The target was the polymerase nucleotidyl transferase domain-containing protein from Poribacteria bacterium.

Target sequence: MVDLKDIQATCDDIVREFAPLKIILFGSYADGTPTEDSDVDLLVVMPIPESQTRHQAVEIRRRIPRRFRMDVIVRSPEEIAYRVSHNDWFLREITQEGQVLYESVDAGMGPES

Starting antibody Fv: VH: EVKLVESEGGLVQPGSSMKFSCTASGFIFSDYWMAWVRQVPGKGLEWVANIRRSGKKTDYLDSLKSRFIISRDNAKNILYLQMSSLKSEDTATYYCARTKLINVIDYWGQGTTLTVSS VL: DIVMTQSQKFMSTSVGDRVSVTCKASQNINKYLAWYQQKPGQSPKALIYSADVKFSGVPDRFTGSGSGTDFTLTINNVQSEDLAYFCQQVYSKKWTFGGGTKLEIK

Nothing here was measured; every structure and outcome is a computed prediction.

## Mutant 1

The first mutant combined heavy I28F, heavy D31G and light Y32F (each chain numbered sequentially). Heavy I28 had grazed target E103, and heavy D31 lay against V100 near E103's negative charge. Light Y32 covered target M1, V2 and L4, hydrogen-bonding to V2's backbone.

The predicted effect on binding was a large reduction, so the starting design remained the incumbent. No reliable pose emerged. Phenylalanine lacks tyrosine's hydrogen-bonding hydroxyl, but its share of the damage was unclear.

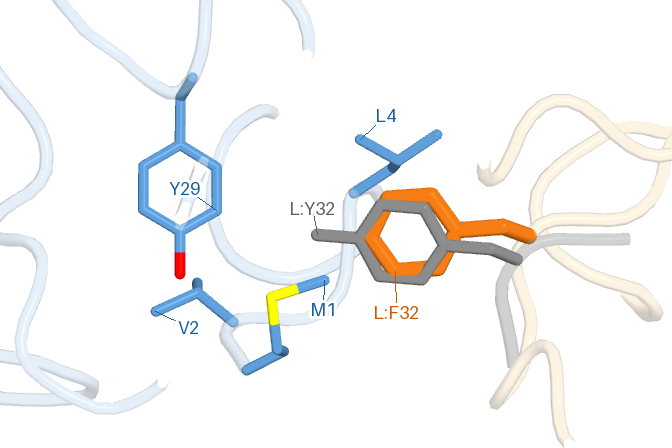
Light Y32F, with the old side chain in gray, the new in orange, and target M1, V2, L4 and Y29 in blue. Only one of the repeated predictions is pictured each time, with dashes for its possible hydrogen bonds; some don't hold up in repeat predictions, and the text doesn't count them.

## Mutant 2

Heavy D31E lengthened the acid near target E103, heavy V104Q replaced a marginal contact with L4, and light S50Q changed a hydrogen-bond partner of D3.

Predicted recognition was far poorer, with no dependable pose. Glutamate kept the negative charge, and either glutamine may have crowded its site.

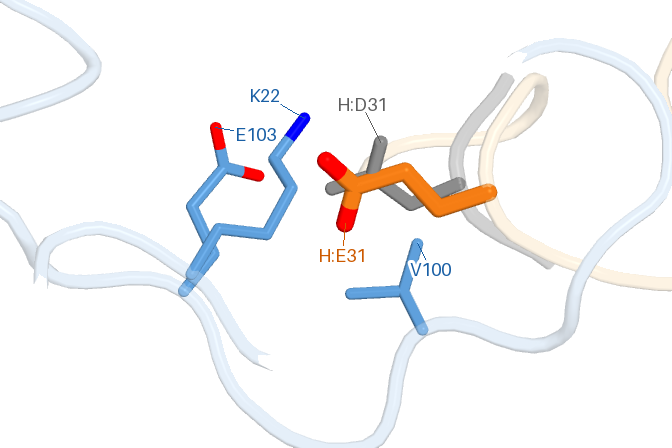
Heavy D31E beside target K22, V100 and E103.

## Mutant 3

Heavy L101I changed a leucine that touched target Q8 and bonded through its backbone to Q99. Light Y32W enlarged the ring over the target's N-terminus.

Modelled in complex, this was seemingly a weaker binder. Isoleucine traded those contacts for target L4 and I7, while tryptophan kept the V2 bond and reached Y29. Heavy R52 also lost its bond to target A30, suggesting the new shapes disturbed the wider fit.

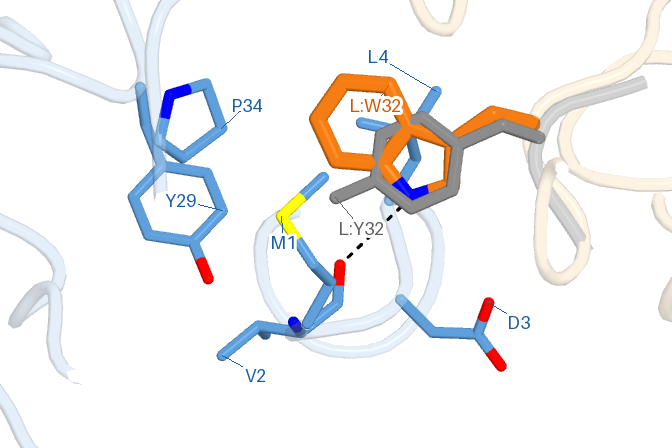
Light Y32W among target M1, V2, L4 and Y29.

## Mutant 4

Next came heavy W33T, R52P and K100T. The tryptophan had rested on target A30, G98 and Q99 and bonded to E97's backbone. The arginine formed a salt bridge with target D31, and the lysine brushed Q8 and Q99.

The prediction was a far poorer binder, without a trustworthy pose. Removing a large ring and a charge pair together probably cost too much.

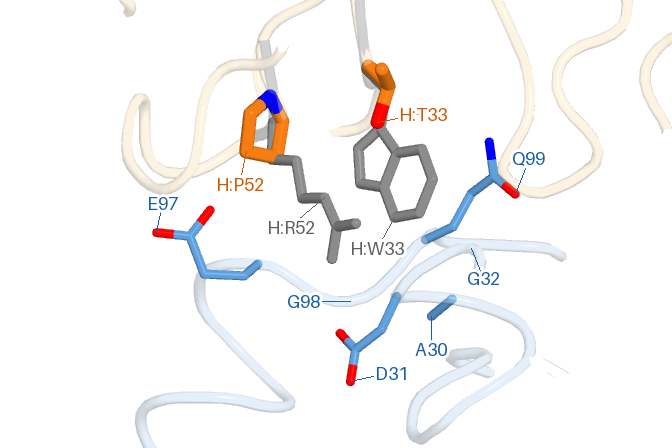
Heavy W33T and R52P, laid onto the earlier design's pose, near target A30, D31 and E97.

## Mutant 5

Heavy S54G removed a hydroxyl bonded to target E97, heavy I102W enlarged a residue against L4 and Y29, and light S50T added a branch beside D3.

The combination was computed to be strongly unfavorable. No convincing complex formed, though tryptophan may simply have been too bulky there.

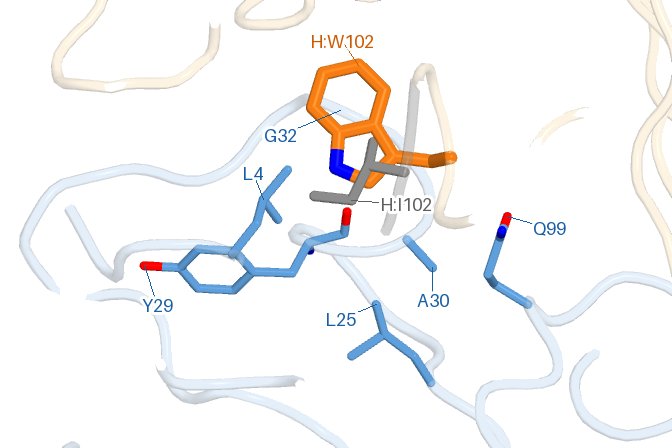
Heavy I102W amid target L4, L25, Y29 and Q99.

## Mutant 6

Heavy D31N neutralized the acid near target E103. Light K31R changed a lysine close to target K5, and light V53T replaced a valine touching that same K5.

The predicted effect was an improvement, making this the incumbent. Asparagine kept target V100 and hydrogen-bonded to E103, while arginine formed a salt bridge with D3. Threonine mostly withdrew from target K5, which light S50 now touched. Better charge matching on both chains was the likely benefit.

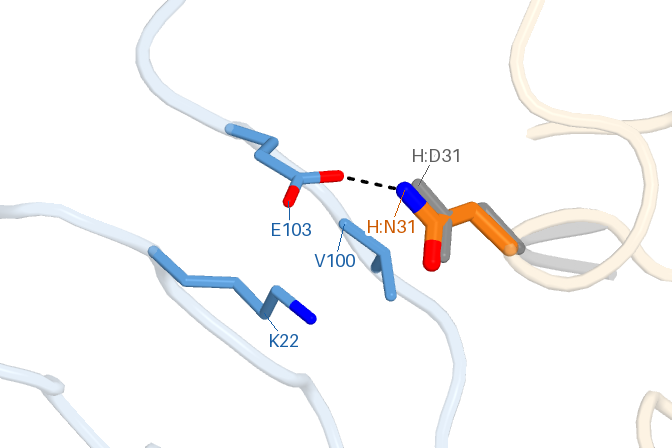
Heavy D31N beside target K22, V100 and E103.

## Mutant 7

Heavy R53L replaced an arginine bonded to the backbones of target T95 and G98. Heavy L101D put an acid where leucine had met target Q8.

Predicted recognition fell sharply, leaving no reliable pose. Leucine's side chain cannot donate arginine's hydrogen bonds, and burying aspartate may have added a penalty.

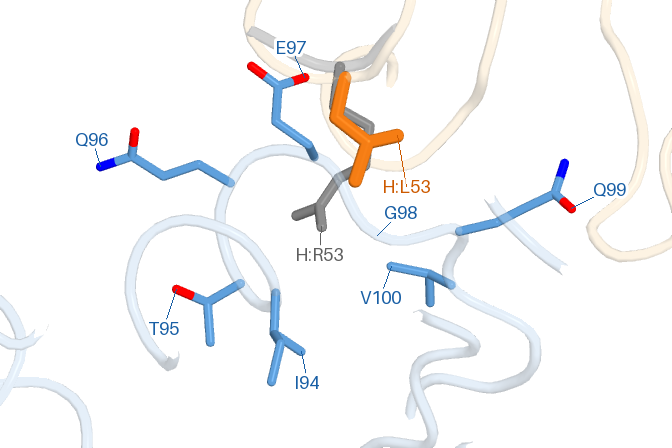
Heavy R53L, laid onto the earlier design's pose, along target I94 to V100.

## Mutant 8

Heavy R52N changed the salt-bridge partner of target D31, and light Y32V removed the ring covering M1, V2 and L4.

The modelled mutant seemed a much weaker binder and could not be placed confidently. Both shorter side chains probably fell short of their former partners.

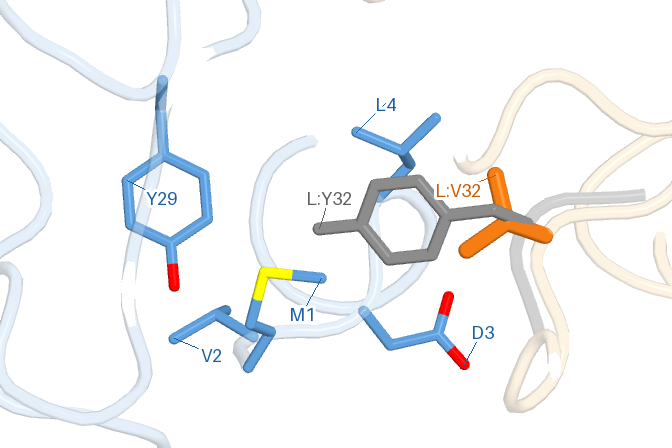
Light Y32V near target M1, V2 and L4.

## Mutant 9

Heavy N31R changed the residue bonded to target E103, heavy K57S replaced E93's salt-bridge partner, and light Y49L altered a framework contact with K5.

This was predicted to bind far worse than the incumbent. Arginine gained a salt bridge with target E103, but serine lost E93 and leucine made no steady contact. The losses apparently outweighed any gain.

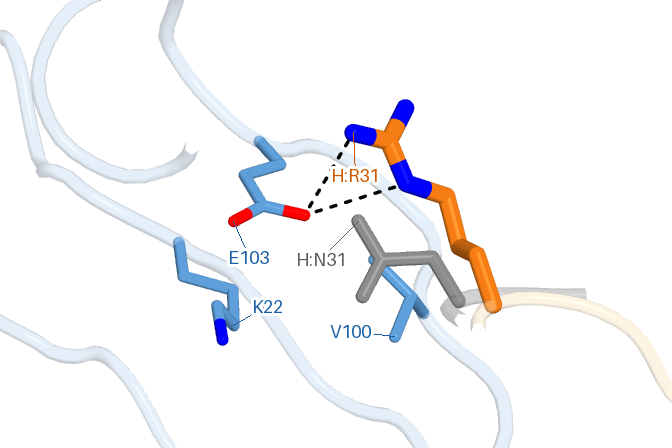
Heavy N31R beside target K22, V100 and E103.

## Mutant 10

Heavy S54T, K57Y and I102M came together. The serine had hydrogen-bonded to target Q96 and E97, the lysine paired with E93, and the isoleucine touched Y29.

The prediction was favorable, and all three were carried forward. Threonine nestled against target Q96 and E97 and kept its E97 bonds. Tyrosine hydrogen-bonded to target E93 while lying across both glutamates, and methionine spanned L4, Y29 and P34. Heavy K56 took over the E93 salt bridge. Broader packing with that charge pair preserved plausibly explained the gain.

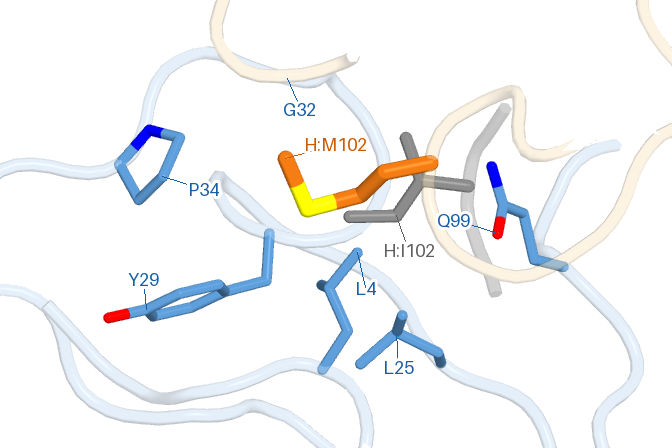
Heavy I102M amid target L4, Y29 and P34.

## Mutant 11

Heavy K56R and Y57K changed both partners of target E93. Light K93Q replaced a lysine resting on target G32 and T33.

The computed effect on binding was a reduction. Arginine turned to target Q96 and E97, lysine paired with E93, and glutamine bonded to D31's backbone. These polar contacts perhaps failed to replace the tyrosine's packing.

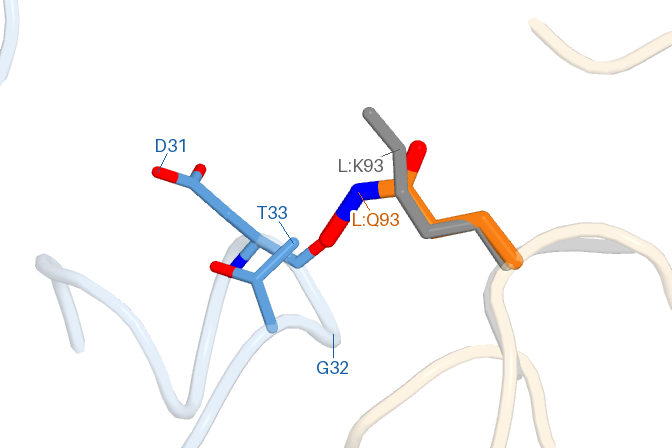
Light K93Q beside target D31, G32 and T33.

## Mutant 12

Heavy I28T, heavy K100I and light N30D changed residues that only skimmed the target, near E103, Q99 and M1 respectively.

Predicted recognition was poorer. Threonine and isoleucine made little contact, while aspartate bonded to target M1's backbone but approached E36. Repulsion may have contributed, though the contacts gave no clear explanation.

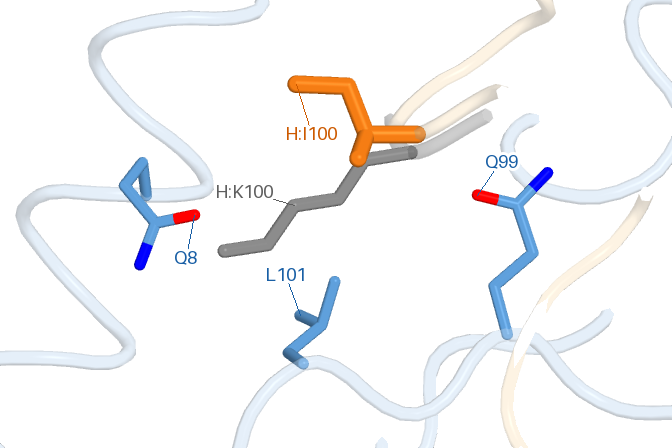
Heavy K100I near target Q8, Q99 and L101.

## Mutant 13

Light Y91I replaced a ring touching target M1, and light S92G trimmed a residue with no steady contact.

Modelled in complex, this seemed a stronger binder and became the incumbent. Isoleucine settled on target G32 and P34, and glycine bonded backbone to backbone with G32. Heavy K100 also engaged target L101. The smaller side chains probably let CDR-L3 fit the target loop more closely.

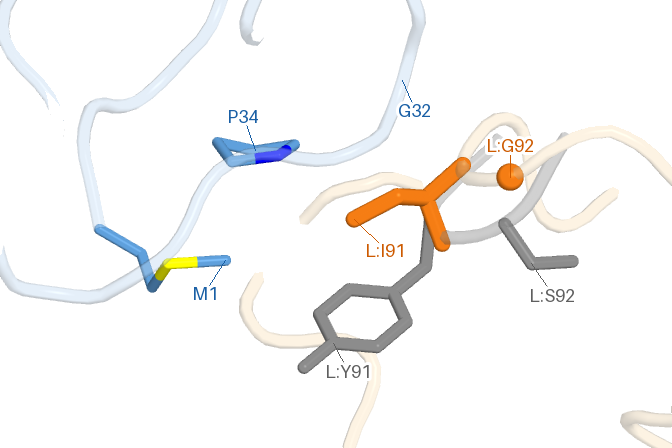
Light Y91I and S92G with target M1, G32 and P34.

## Mutant 14

Heavy N31S shortened the residue contacting target V100 and E103, while light Y49W enlarged the ring on L4 and K5.

Predicted binding was on par with the incumbent, which stayed. Serine kept both contacts and tryptophan added target Q8, though heavy K100 let go of target L101. Both replacements apparently preserved the chemistry needed.

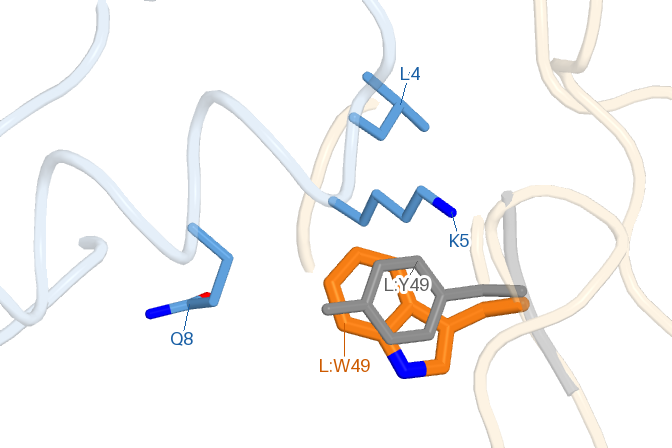
Light Y49W beside target L4, K5 and Q8.

## Mutant 15

Light Y32H, S50P and G92R changed, respectively, the ring over target M1 and L4, the serine bonded to D3 and K5, and the glycine bonded to G32.

The computed result was strongly unfavorable. Histidine kept the bond to target V2 but left M1 and L4, proline made neither of serine's bonds, and arginine only grazed G32. Lost packing and hydrogen bonds probably added up.

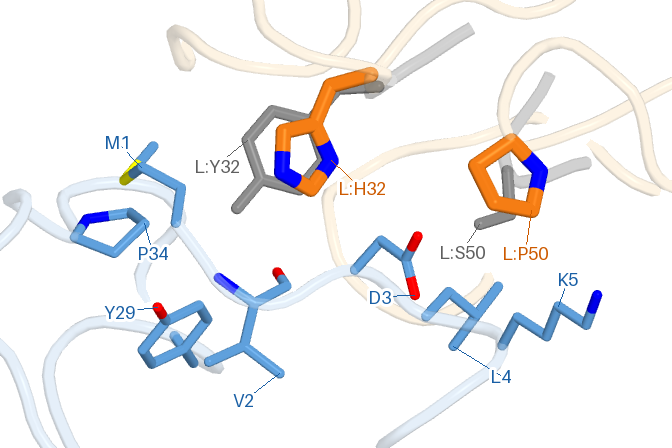
Light Y32H and S50P along target M1 to K5.

## Mutant 16

Heavy W33Y and R53Y replaced residues bonded to the target backbone at T95, E97 and G98. Light T53Q altered a contact with target K5.

The predicted effect was a large reduction in binding, with no credible pose. Tyrosine can donate a hydrogen bond, but perhaps lacked the geometry these sites required.

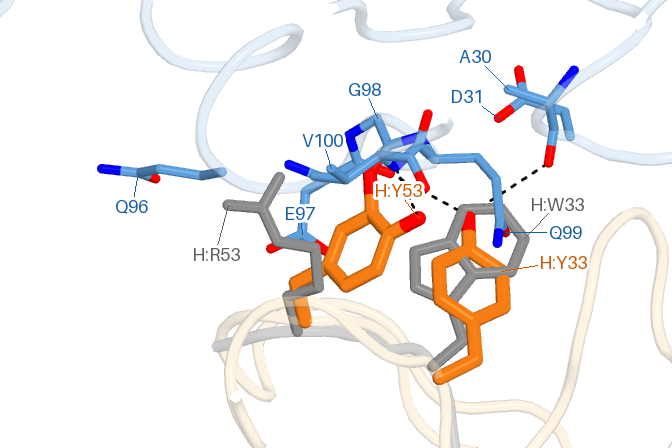
Heavy R53Y and W33Y near target A30 and Q96 to V100.

## Mutant 17

Light Y49D put an acid at the contact with target L4 and K5, and light I91E put another at G32 and P34. Light G92V changed the glycine bonded to target G32.

Predicted recognition was far poorer, and the pose was uncertain. Acids probably suited these largely nonpolar contacts badly, and valine may have obstructed the backbone approach.

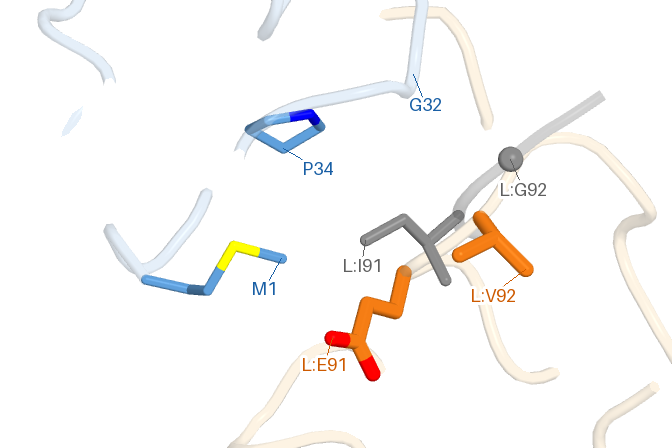
Light I91E and G92V with target M1, G32 and P34.

## Mutant 18

Heavy R53V shortened the arginine bonded to target T95 and G98, and light Y32M replaced the tyrosine contacting M1, V2 and L4.

The modelled mutant seemed a much weaker binder. Valine retained only target Q96, methionine only L4, and neighboring heavy T54 lost E97. Hydrophobic contact alone apparently could not replace the hydrogen bonds.

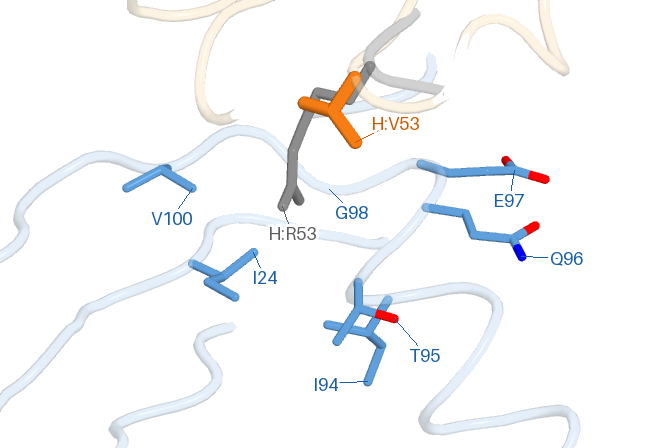
Heavy R53V near target T95, Q96, E97 and G98.

## The final design

Mutant 13 was the overall best, predicted to bind far better than the start. It carried heavy D31N, S54T, K57Y and I102M, plus light K31R, V53T, Y91I and S92G.

Final sequence: VH: EVKLVESEGGLVQPGSSMKFSCTASGFIFSNYWMAWVRQVPGKGLEWVANIRRTGKYTDYLDSLKSRFIISRDNAKNILYLQMSSLKSEDTATYYCARTKLMNVIDYWGQGTTLTVSS VL: DIVMTQSQKFMSTSVGDRVSVTCKASQNINRYLAWYQQKPGQSPKALIYSADTKFSGVPDRFTGSGSGTDFTLTINNVQSEDLAYFCQQVIGKKWTFGGGTKLEIK

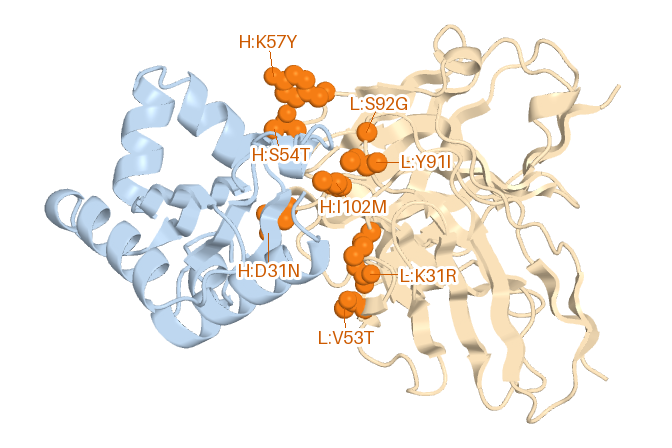
The final complex, with the target pale blue, the binder pale orange and side chains differing from the start as orange spheres.

Because mutations always came in groups, preferences at single positions remained inferences. Along target E93 to Q99, the predictions favored heavy W33 and R53 for backbone hydrogen bonds, with heavy T54, K56 and Y57 engaging the glutamates. Target D31 suited the positive heavy R52, and target E103 a small, neutral polar residue at heavy 31.

The target patch around L4, Y29 and P34 favored flexible methionine at heavy 102 and isoleucine at light 91, with glycine at light 92 meeting target G32. The target's N-terminus favored tyrosine at light 32, an aromatic at light 49 and serine at light 50, with light R31 and D52 complementing target D3 and K5.

The predictions disfavored combinations that replaced heavy W33, R52, R53 or light Y32, put acids at nonpolar contacts or near target E103, or placed tryptophan at heavy 102 or bulkier residues at light 50 and 92.